# Reading a nanobody interface on a bacterial PIN domain, swap by swap

The residue to look at first on this target is a histidine. It sits on a helix, and it can offer both an aromatic ring and polar nitrogens to a binder. The target is a PIN domain-containing protein from Bacteria, and PIN domains are best known as nucleases. The binder is a nanobody, a single antibody domain that makes contact mainly through three loops, CDR1, CDR2 and CDR3.

Target sequence: MRILFDTNVLLDALLARAPHQHNAVRLLDAVETGRLEGCLAATTLTTLAYFLERAYGPAQTRDDLAHLLRRFEVLPVTRQTIEAALGAGWKDFEDAVLHEAARLADADSLVTRNAPDFRAATLSVYTPAELLAALA

Starting nanobody: QVQLQESGGGLVQPGGSLRLSCAASGFPLRTYILRWYRQAPGEEREFVAFIRPWVGSTNYADSVKGRFTISRDNGKNTLYLQMNSLKPEDTAVYFCVASEDEDVRSWGQGTQVTVSS

Computed backbone of the complex, before any changes:
Amino acid sequence: MRILFDTNVLLDALLARAPHQHNAVRLLDAVETGRLEGCLAATTLTTLAYFLERAYGPAQTRDDLAHLLRRFEVLPVTRQTIEAALGAGWKDFEDAVLHEAARLADADSLVTRNAPDFRAATLSVYTPAELLAALA
Amino acid sequence: QVQLQESGGGLVQPGGSLRLSCAASGFPLRTYILRWYRQAPGEEREFVAFIRPWVGSTNYADSVKGRFTISRDNGKNTLYLQMNSLKPEDTAVYFCVASEDEDVRSWGQGTQVTVSS
């Protein structure tokens, strides 16, 4: 099952953002053990770099990004992705880009802690708690 | 809400080694930013080392690099500080700290390390 991770789920885990970090880390462990096939949009990596560099500095951020690349599939964000996201008309453009990157790469679903932001999604949307329950 | 308890402090000769432990209850330590701090008499608390959630990458104060190693055992829910080549200036109370975000911290009570002849 190929799951696109919303950027905030990764930030919750990597920055220990309460109370969300616990379920986020459990999902990252599921990717690490092969129970999930984790996907990231290419733009997620640049957003992670921004926040992680502010929190931990550049050397630690390079380690985090390298760790993610060994475990996650990186989905392209191309002109086609951007055009599709603009045409979708979502309130939050970044969320539309994540959804369209997943859809164009034939991912099965998304995981996000803010499902209302994805109410227009055509893919299945899980919260971290819902996805963990589905894995049990 | 995580609760922390240090152990493993004591008296040791210069050049010796100690291993500090910080046992946690409540939540998995793997989900926190974990740090060791130390405080010598009359001084402010000084950063020693950290280990980060999930990835587990580490960083050290310059004064301890190459001598101290921070690590985490997820199965025992315990943080460690291995201290080698100890010097008298390492004498301090050592605290473990679990952080959520940058501003929310849970502190242990501290364990005394004394390095003397």
């Amino acid at each position: 099952m190929r799951i696109l991770f919303d950027t905030n789920v990764l930030l919750d885990a990597l920055l220990a953002r309460a109370p969300h970090q616990h379920n986020a880390v459990r999902l990252l462990d599921a990717v690490e053990t092969g129970r999930l096939e984790g996907c990231l949009a290419a733009t997620t990596l640049t957003t992670l770099a921004y926040f992680l560099e502010r929190a931990y500095g550049p050397a630690q951020t390079r380690d985090d990004l390298a760790h993610l690349l060994r475990r996650f599939e990186v989905l392209p964000v191309t002109r086609q992705t951007i055009e599709a996201a603009l045409g979708a008309g979502w309130k939050d453009f970044e969320d539309a880009v994540l959804h369209e990157a997943a859809r164009l790469a034939d991912a099965d679903s998304l995981v996000t802690r803010n499902a209302p932001d994805f109410r227009a999604a055509t893919l299945s949307v899980y919260t971290p708690a819902e996805l963990l329950a589905a894995l049990a | 809400q995580v609760q922390l308890q240090e152990s493993g402090g004591g008296l040791v000769q210069p050049g010796g080694s100690l291993r500090l432990s910080c046992a946690a209850s409540g939540f998995p330590l793997r989900t926190y930013i974990l740090r060791w701090y130390r405080q010598a008499p009359g001084e402010e608390r000084e950063f020693v080392a950290f280990i980060r959630p999930w990835v587990g990458s580490t960083n050290y104060a310059d004064s301890v690099k190459g001598r101290f190693t921070i690590s985490r055992d997820n199965g025992k829910n315990t943080l460690y500080l291995q201290m080698n080549s100890l010097k008298p200036e390492d004498t301090a109370v050592y605290f473990c700290v679990a952080s959520e975000d940058e501003d929310v911290r849970s502190w242990g009570q501290g364990t005394q390390v004394t390095v003397s002849s």

Numbers simply count along each chain as shown, so they won't match standard antibody numbering. Nothing here has been measured in a lab: the structures are modelled, and each effect is a call based on how well a structure prediction model rates the interface.

That histidine is target His22. In the starting model, binder residues Phe27, Thr31 and Tyr32, all in CDR1, lie against it. Binder Arg30 pairs with target Asp29 further along the helix. CDR2 reaches a second helix, where binder Arg52 meets target Tyr56, Gln60 and Asp64, while binder Trp54 covers target Leu28, His67 and Leu68. CDR3 runs beside the target loop at Ala16 and Ala18.

Each trial changes the best design so far, which I'll call the parent.

## His22, the Asp64 edge and the Ala16 loop

Trial 1 is Tyr32→Phe, in CDR1. The tyrosine's ring packs against target His22, and the swap removes only its hydroxyl. In the event of this swap, affinity for the target will probably stay put, so the parent keeps Tyr32. The phenylalanine still packs on His22, and binder Asp101 picks up a hydrogen bond to the backbone of target Ala18. The likely reason is that the ring matters here more than the hydroxyl, which had no hydrogen bond to lose.

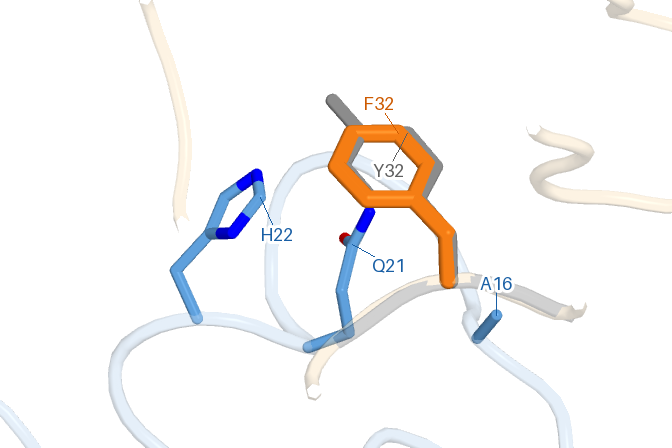
Close-up of Tyr32→Phe near target Ala16, Gln21 and His22, with the old side chain in gray, the new one in orange and the target's residues in blue. In every panel, a dashed line is a polar contact in that particular model; the text follows the consensus of the predictions, so the two can differ.

Trial 2 is Arg52→Lys, in CDR2. The arginine packs on target Tyr56 and Gln60, hydrogen-bonds to the backbone of Gln60 and forms a salt bridge with Asp64. The binder bearing this swap is predicted to engage the target more tightly than the parent does, so Lys52 is carried forward. The lysine keeps all of those contacts and adds a hydrogen bond to the Gln60 side chain. Both residues are positively charged, which suits Asp64, so that extra bond may be what separates them.

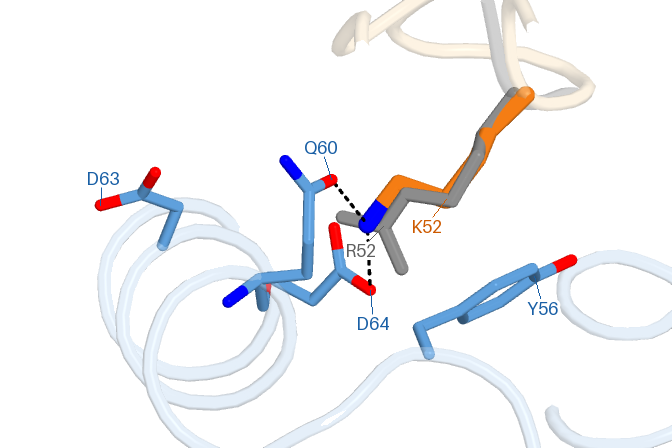
Close-up of Arg52→Lys with target Tyr56, Gln60, Asp63 and Asp64.

Trial 3 pairs Ser99→Gln with Glu102→Leu, both in CDR3. The serine only grazes target Ala16, and the glutamate has no lasting contact with the target. For binding to the target, the pair is predicted to be beneficial, and both swaps join the parent. Yet Gln99 does no more than graze Ala16, and Leu102 also lacks a steady contact. The one visible gain is binder Glu100 packing on Ala16. That is thin evidence for a cause, and the trial can't say which swap helps.

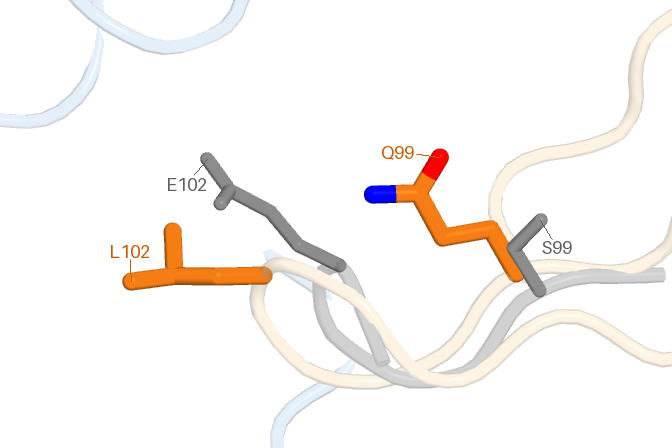
Close-up of Ser99→Gln and Glu102→Leu, with no target residue close enough to be drawn.

## CDR1 along Val25 and Asp29

Trial 4 is Thr31→Tyr. The threonine hydrogen-bonds to target His22 and packs on both His22 and Val25. Engagement of the target by the Tyr31 variant is predicted to wane, and the parent stays as it was. The larger side chain still packs on His22 and Val25, but the hydrogen bond to His22 is gone, and neighboring Tyr32 no longer packs there. Losing that polar contact is a plausible reason, since the added aromatic surface doesn't make up for it.

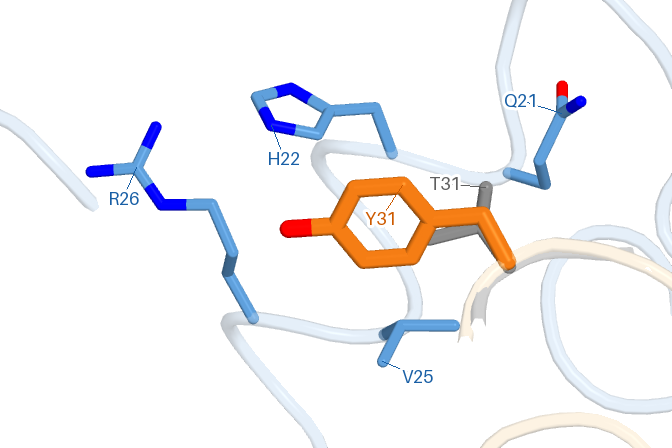
Close-up of Thr31→Tyr with target Gln21, His22, Val25 and Arg26.

Trial 5 combines Arg30→Met in CDR1 with Thr58→Trp in CDR2. The arginine holds a salt bridge with target Asp29, and the threonine's backbone hydrogen-bonds to target Gln60. In the event of both swaps, affinity for the target will probably decrease, so neither is kept. Met30 packs on target Val25 but can't pair with Asp29. Trp58 keeps the backbone bond, and binder Ser57 gains a hydrogen bond to Gln60. Against that, Lys52 loses its hydrogen bond to Gln60, Trp54 loses its own to Asp29, and Glu100 stops packing on Ala16. The missing charge at position 30 is a reasonable suspect, but the two swaps aren't separated.

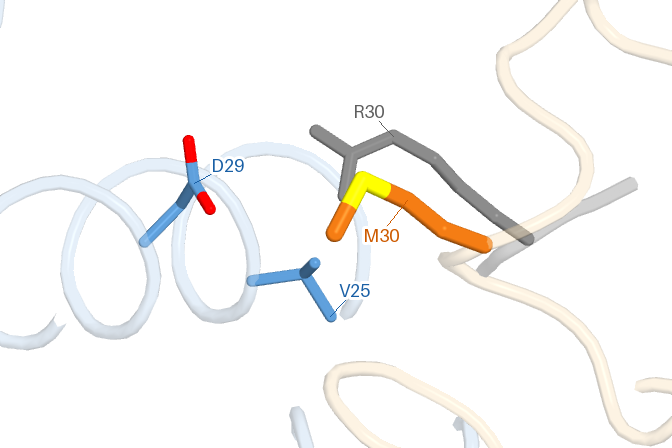
Close-up of Arg30→Met with target Val25 and Asp29.

## From Asp64 across to Ala18

Trial 6 is Lys52→Phe, in CDR2. The lysine packs on target Tyr56, hydrogen-bonds to Gln60 and pairs with Asp64. The binder bearing this swap is predicted to engage the target far less tightly than the parent does, and Lys52 stays. The model no longer settles on a reliable way for the two proteins to dock, so no new contacts can be read from it. A neutral ring can't answer the negative charge of Asp64, which probably accounts for much of the drop.

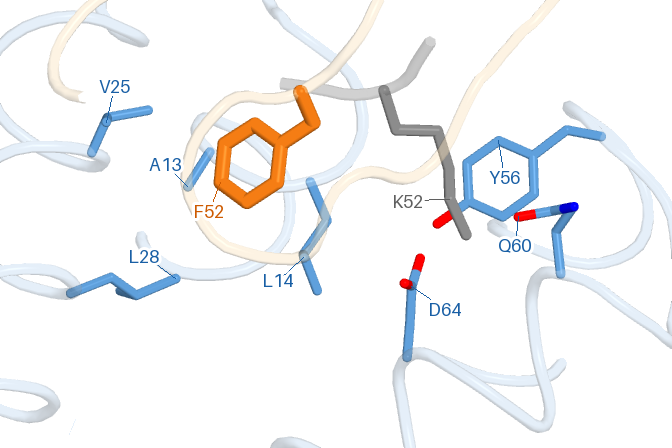
Close-up of Lys52→Phe with target Ala13, Leu14, Val25, Leu28, Tyr56, Gln60 and Asp64.

Trial 7 is Glu100→Gln, in CDR3. The glutamate packs on target Ala16 and Ala18 and hydrogen-bonds to Gln21. For binding to the target, this swap is predicted to be inconsequential, and the parent keeps Glu100. The glutamine makes the same contacts. It is nearly the same size and still polar, so the negative charge itself seems to add little here.

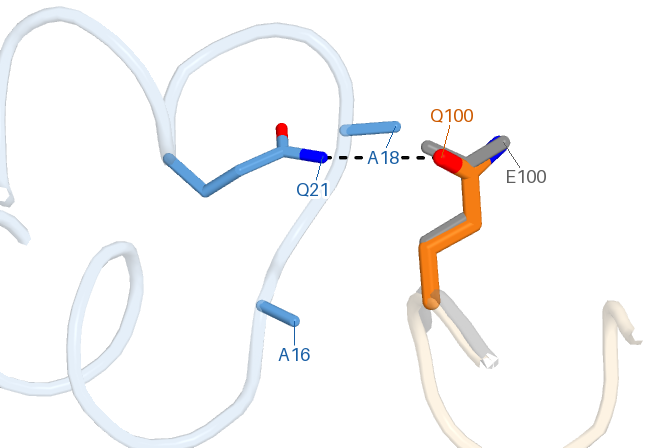
Close-up of Glu100→Gln with target Ala16, Ala18 and Gln21.

Trial 8 is Pro53→Leu, in CDR2. The proline packs on target Leu14. Engagement of the target by the Leu53 variant is predicted to wane severely, and Pro53 stays. On paper the leucine does more, packing on target Ala13, Leu14, Ala16 and Val25, while Lys52 now packs on Gln60. The only listed loss is Trp54's hydrogen bond to Asp29. The contacts don't explain so large a drop; perhaps the bulkier side chain fits poorly in a tight spot.

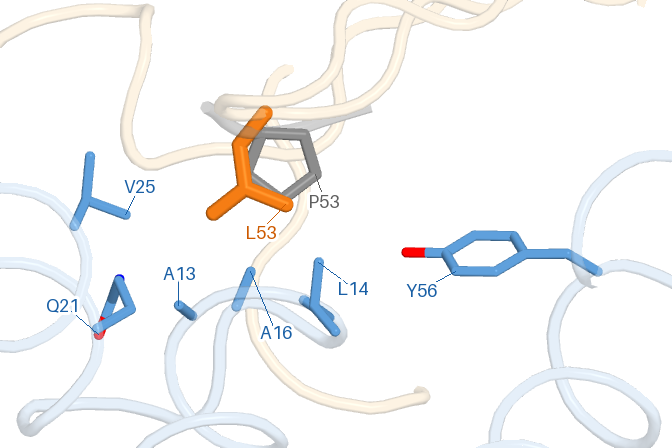
Close-up of Pro53→Leu with target Ala13, Leu14, Ala16, Gln21, Val25 and Tyr56.

## Around Gln21 and His22

Trial 9 is Tyr32→Glu. As in trial 1, the tyrosine being replaced packs on target His22. In the event of this swap, affinity for the target will probably decrease, and by a lot, so Tyr32 stays. The glutamate hydrogen-bonds to target Gln21 instead. Phe27 comes away from His22, and Glu100 comes away from Ala16 and Ala18. Phenylalanine is tolerated at this position, so the likely problem is trading an aromatic ring for a charged chain.

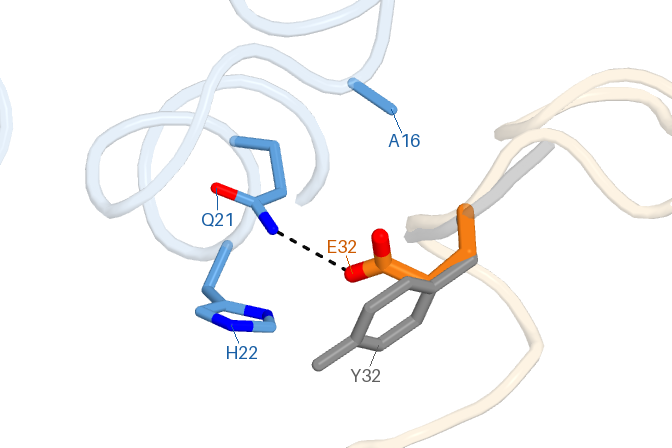
Close-up of Tyr32→Glu with target Ala16, Gln21 and His22.

Trial 10 joins Tyr32→Asn in CDR1 to Glu100→Arg in CDR3. The tyrosine packs on target His22; the glutamate packs on Ala16 and Ala18 and hydrogen-bonds to Gln21. The binder bearing both swaps is predicted to engage the target far less tightly than the parent does, and neither goes forward. Asn32 and Arg100 make only glancing contacts, Phe27 leaves His22, and Asp101 loses its hydrogen bonds to Ala16 and Ala18. The missing ring at 32 fits the pattern, and Arg100 also brings a positive charge near target Arg17, but their shares can't be split.

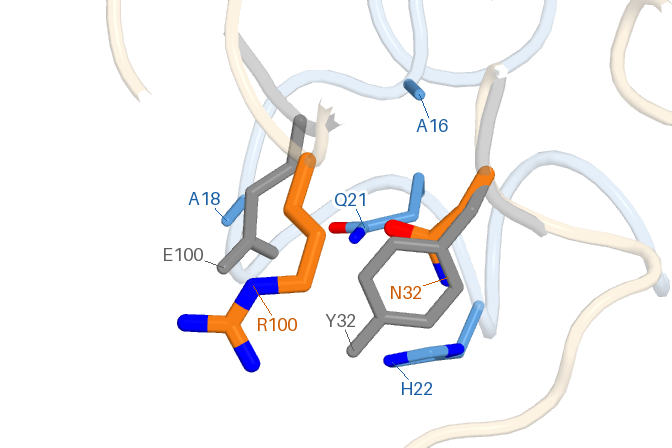
Close-up of Glu100→Arg and Tyr32→Asn with target Ala16, Ala18, Gln21 and His22.

## Both helices at once

Trial 11 brings back Thr31→Tyr, now with Lys52→Leu. The threonine hydrogen-bonds to target His22 and packs on it and on Val25; the lysine packs on Tyr56, hydrogen-bonds to Gln60 and pairs with Asp64. For binding to the target, this pair is predicted to be very harmful, and the parent is unchanged. Tyr31 keeps only the packing, and Leu52 packs on Tyr56 and Gln60 with no polar contact. Tyr32 also loses His22, and Glu100 loses Ala16. Leaving Asp64 without a charged partner is a likely contributor, alongside the weaker showing of Tyr31 on its own.

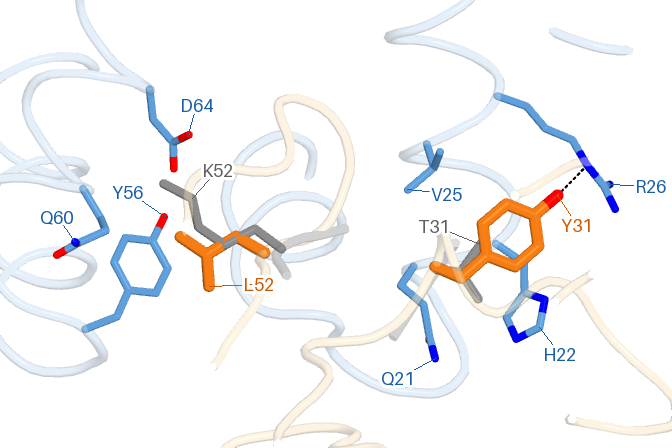
Close-up of Thr31→Tyr and Lys52→Leu with target Gln21, His22, Val25, Arg26, Tyr56, Gln60 and Asp64.

Trial 12 tests Arg30→Ser together with Lys52→Arg. Arg30 pairs with target Asp29, and Lys52 has the Tyr56, Gln60 and Asp64 contacts just described. Engagement of the target by the double variant is predicted to wane, so both original residues stay. Ser30 has no lasting contact with the target. Arg52 packs on Tyr56 and Gln60, bonds to the Gln60 backbone and keeps the Asp64 salt bridge. The lost charge pair at Asp29 probably contributes, though returning to arginine at 52 may also cost something.

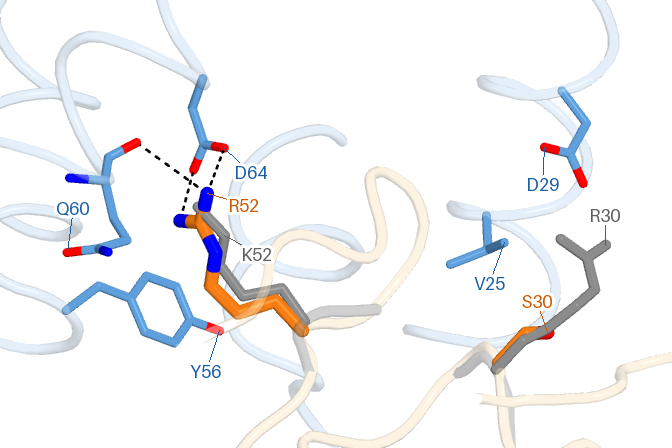
Close-up of Lys52→Arg and Arg30→Ser with target Val25, Asp29, Tyr56, Gln60 and Asp64.

## The Ala16 loop, Ala55 and the rim of CDR1

Trial 13 pairs Val55→Leu in CDR2 with Asp101→Gly in CDR3. The valine packs on target His67. The aspartate shares a backbone-to-backbone hydrogen bond with Ala16, and its side chain bonds to the backbone of Ala18. In the event of both swaps, affinity for the target will probably increase, and both are carried forward. Leu55 still packs on His67. Gly101 gives up the side-chain bond, but its backbone now bonds with both Leu15 and Ala16. Binder Ile33 reaches Leu15 and Leu102 reaches Ala55, while Glu100 leaves Ala16. The added nonpolar contact may help, but credit can't be divided between the swaps.

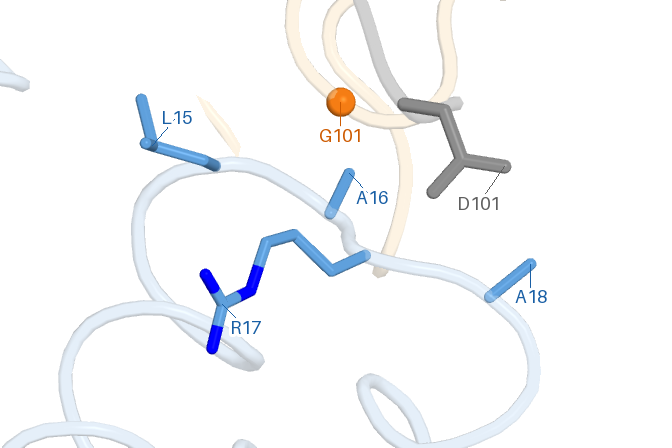
Close-up of Asp101→Gly with target Leu15, Ala16, Arg17 and Ala18.

Trial 14 joins Pro28→Thr in CDR1 to Arg105→Asp in CDR3. The proline just brushes target His22, and the arginine has no steady contact. The binder bearing both swaps is predicted to engage the target as tightly as the parent does, and the parent stays. Neither new residue makes a lasting contact. Phe27 and Tyr32 lose their packing on His22, while Thr31 gains Gln21, Asn59 gains Gln60, and Arg35 bonds to the backbone of Ala55. These gains and losses may roughly offset each other.

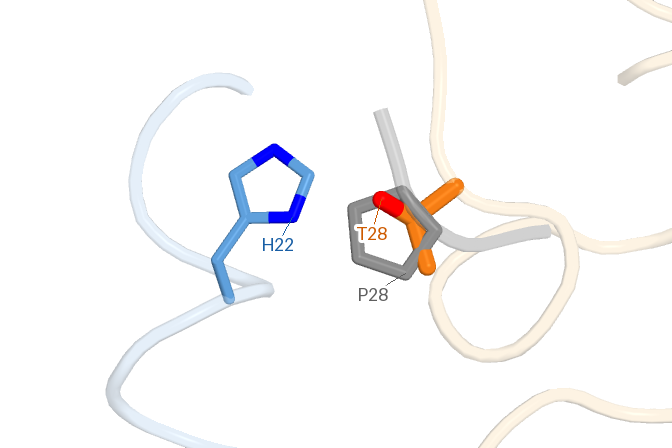
Close-up of Pro28→Thr with target His22.

Trial 15 tests Arg30→Phe together with Leu102→Phe. The arginine pairs with target Asp29, and the leucine packs on Ala55. For binding to the target, this pair is predicted to be harmful, and neither is kept. Phe30 packs on Val25, and Phe102 spreads over Leu15, Phe51, Arg54 and Ala55. Pro28 gains His22 as Phe27 loses it. Even with more nonpolar contact the design slips, which again points to the lost charge pair at Asp29, though Phe102 can't be cleared.

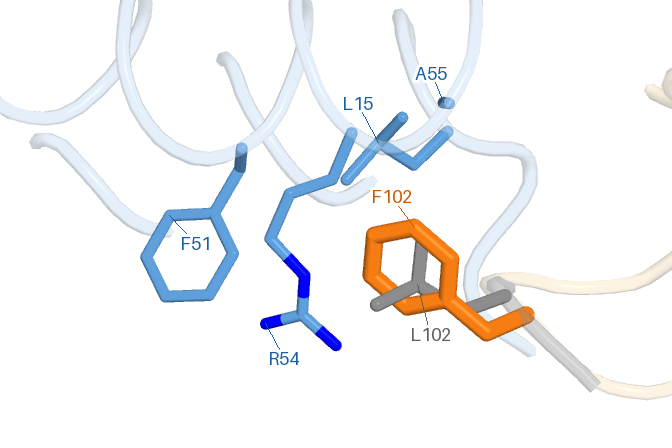
Close-up of Leu102→Phe with target Leu15, Phe51, Arg54 and Ala55.

Trial 16 repeats Pro28→Thr, this time with Leu29→Ile. The proline brushes His22, and the leucine has no steady contact. Engagement of the target by this variant is predicted to persist unchanged, and the parent stays. Neither new residue touches the target lastingly, and Phe27 and Tyr32 again lose their packing on His22. Both positions sit at the rim, which probably explains the small effect.

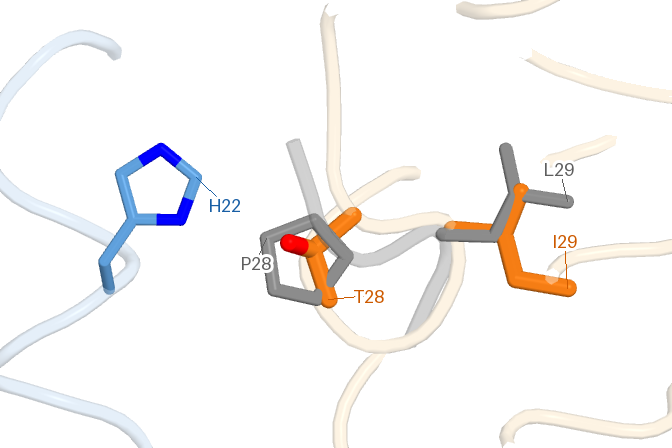
Close-up of Pro28→Thr and Leu29→Ile with target His22.

The best design overall is therefore the parent left by trial 13. It carries Arg52→Lys, Val55→Leu, Ser99→Gln, Asp101→Gly and Glu102→Leu, and it is predicted to bind far better than the starting nanobody.

Final nanobody: QVQLQESGGGLVQPGGSLRLSCAASGFPLRTYILRWYRQAPGEEREFVAFIKPWLGSTNYADSVKGRFTISRDNGKNTLYLQMNSLKPEDTAVYFCVAQEGLDVRSWGQGTQVTVSS

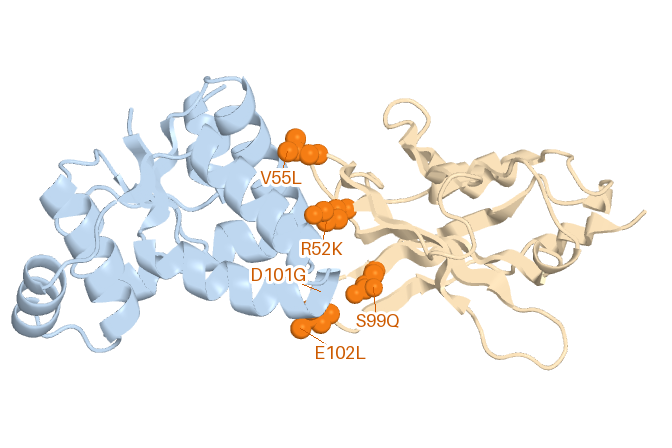
The whole final complex, with the target in pale blue, the binder in pale orange and the side chains that differ from the start as orange spheres.

## What this target wants from a binder

The predictions favor a positive charge at binder position 52, facing target Asp64, with lysine ahead of arginine. Phenylalanine there fares far worse, as does leucine alongside a second swap. Arginine at position 30, facing Asp29, also looks worth keeping: methionine, serine and phenylalanine all come with weaker predictions, though always beside another swap.

At His22, the predictions favor an aromatic ring at 32, either tyrosine or phenylalanine, and warn against glutamate. Asparagine looks poor too, but was tried only with Arg100. Position 31 favors the small, hydrogen-bonding threonine over tyrosine. Don't count His22 contacts too literally, though, since both position 28 variants lose some of them at no predicted cost.

Keep proline at 53, where leucine does badly despite touching more of the target. At 100, glutamate and glutamine look interchangeable, while arginine is doubtful. Beside Leu15, Ala16 and Ala55, the favored CDR3 has glycine at 101 and leucine at 102, and CDR2 has leucine at 55, but each of these arrived with a partner, so their separate worth is unknown. Above all, a new nonpolar contact is a poor trade for a charge pair with Asp29 or Asp64.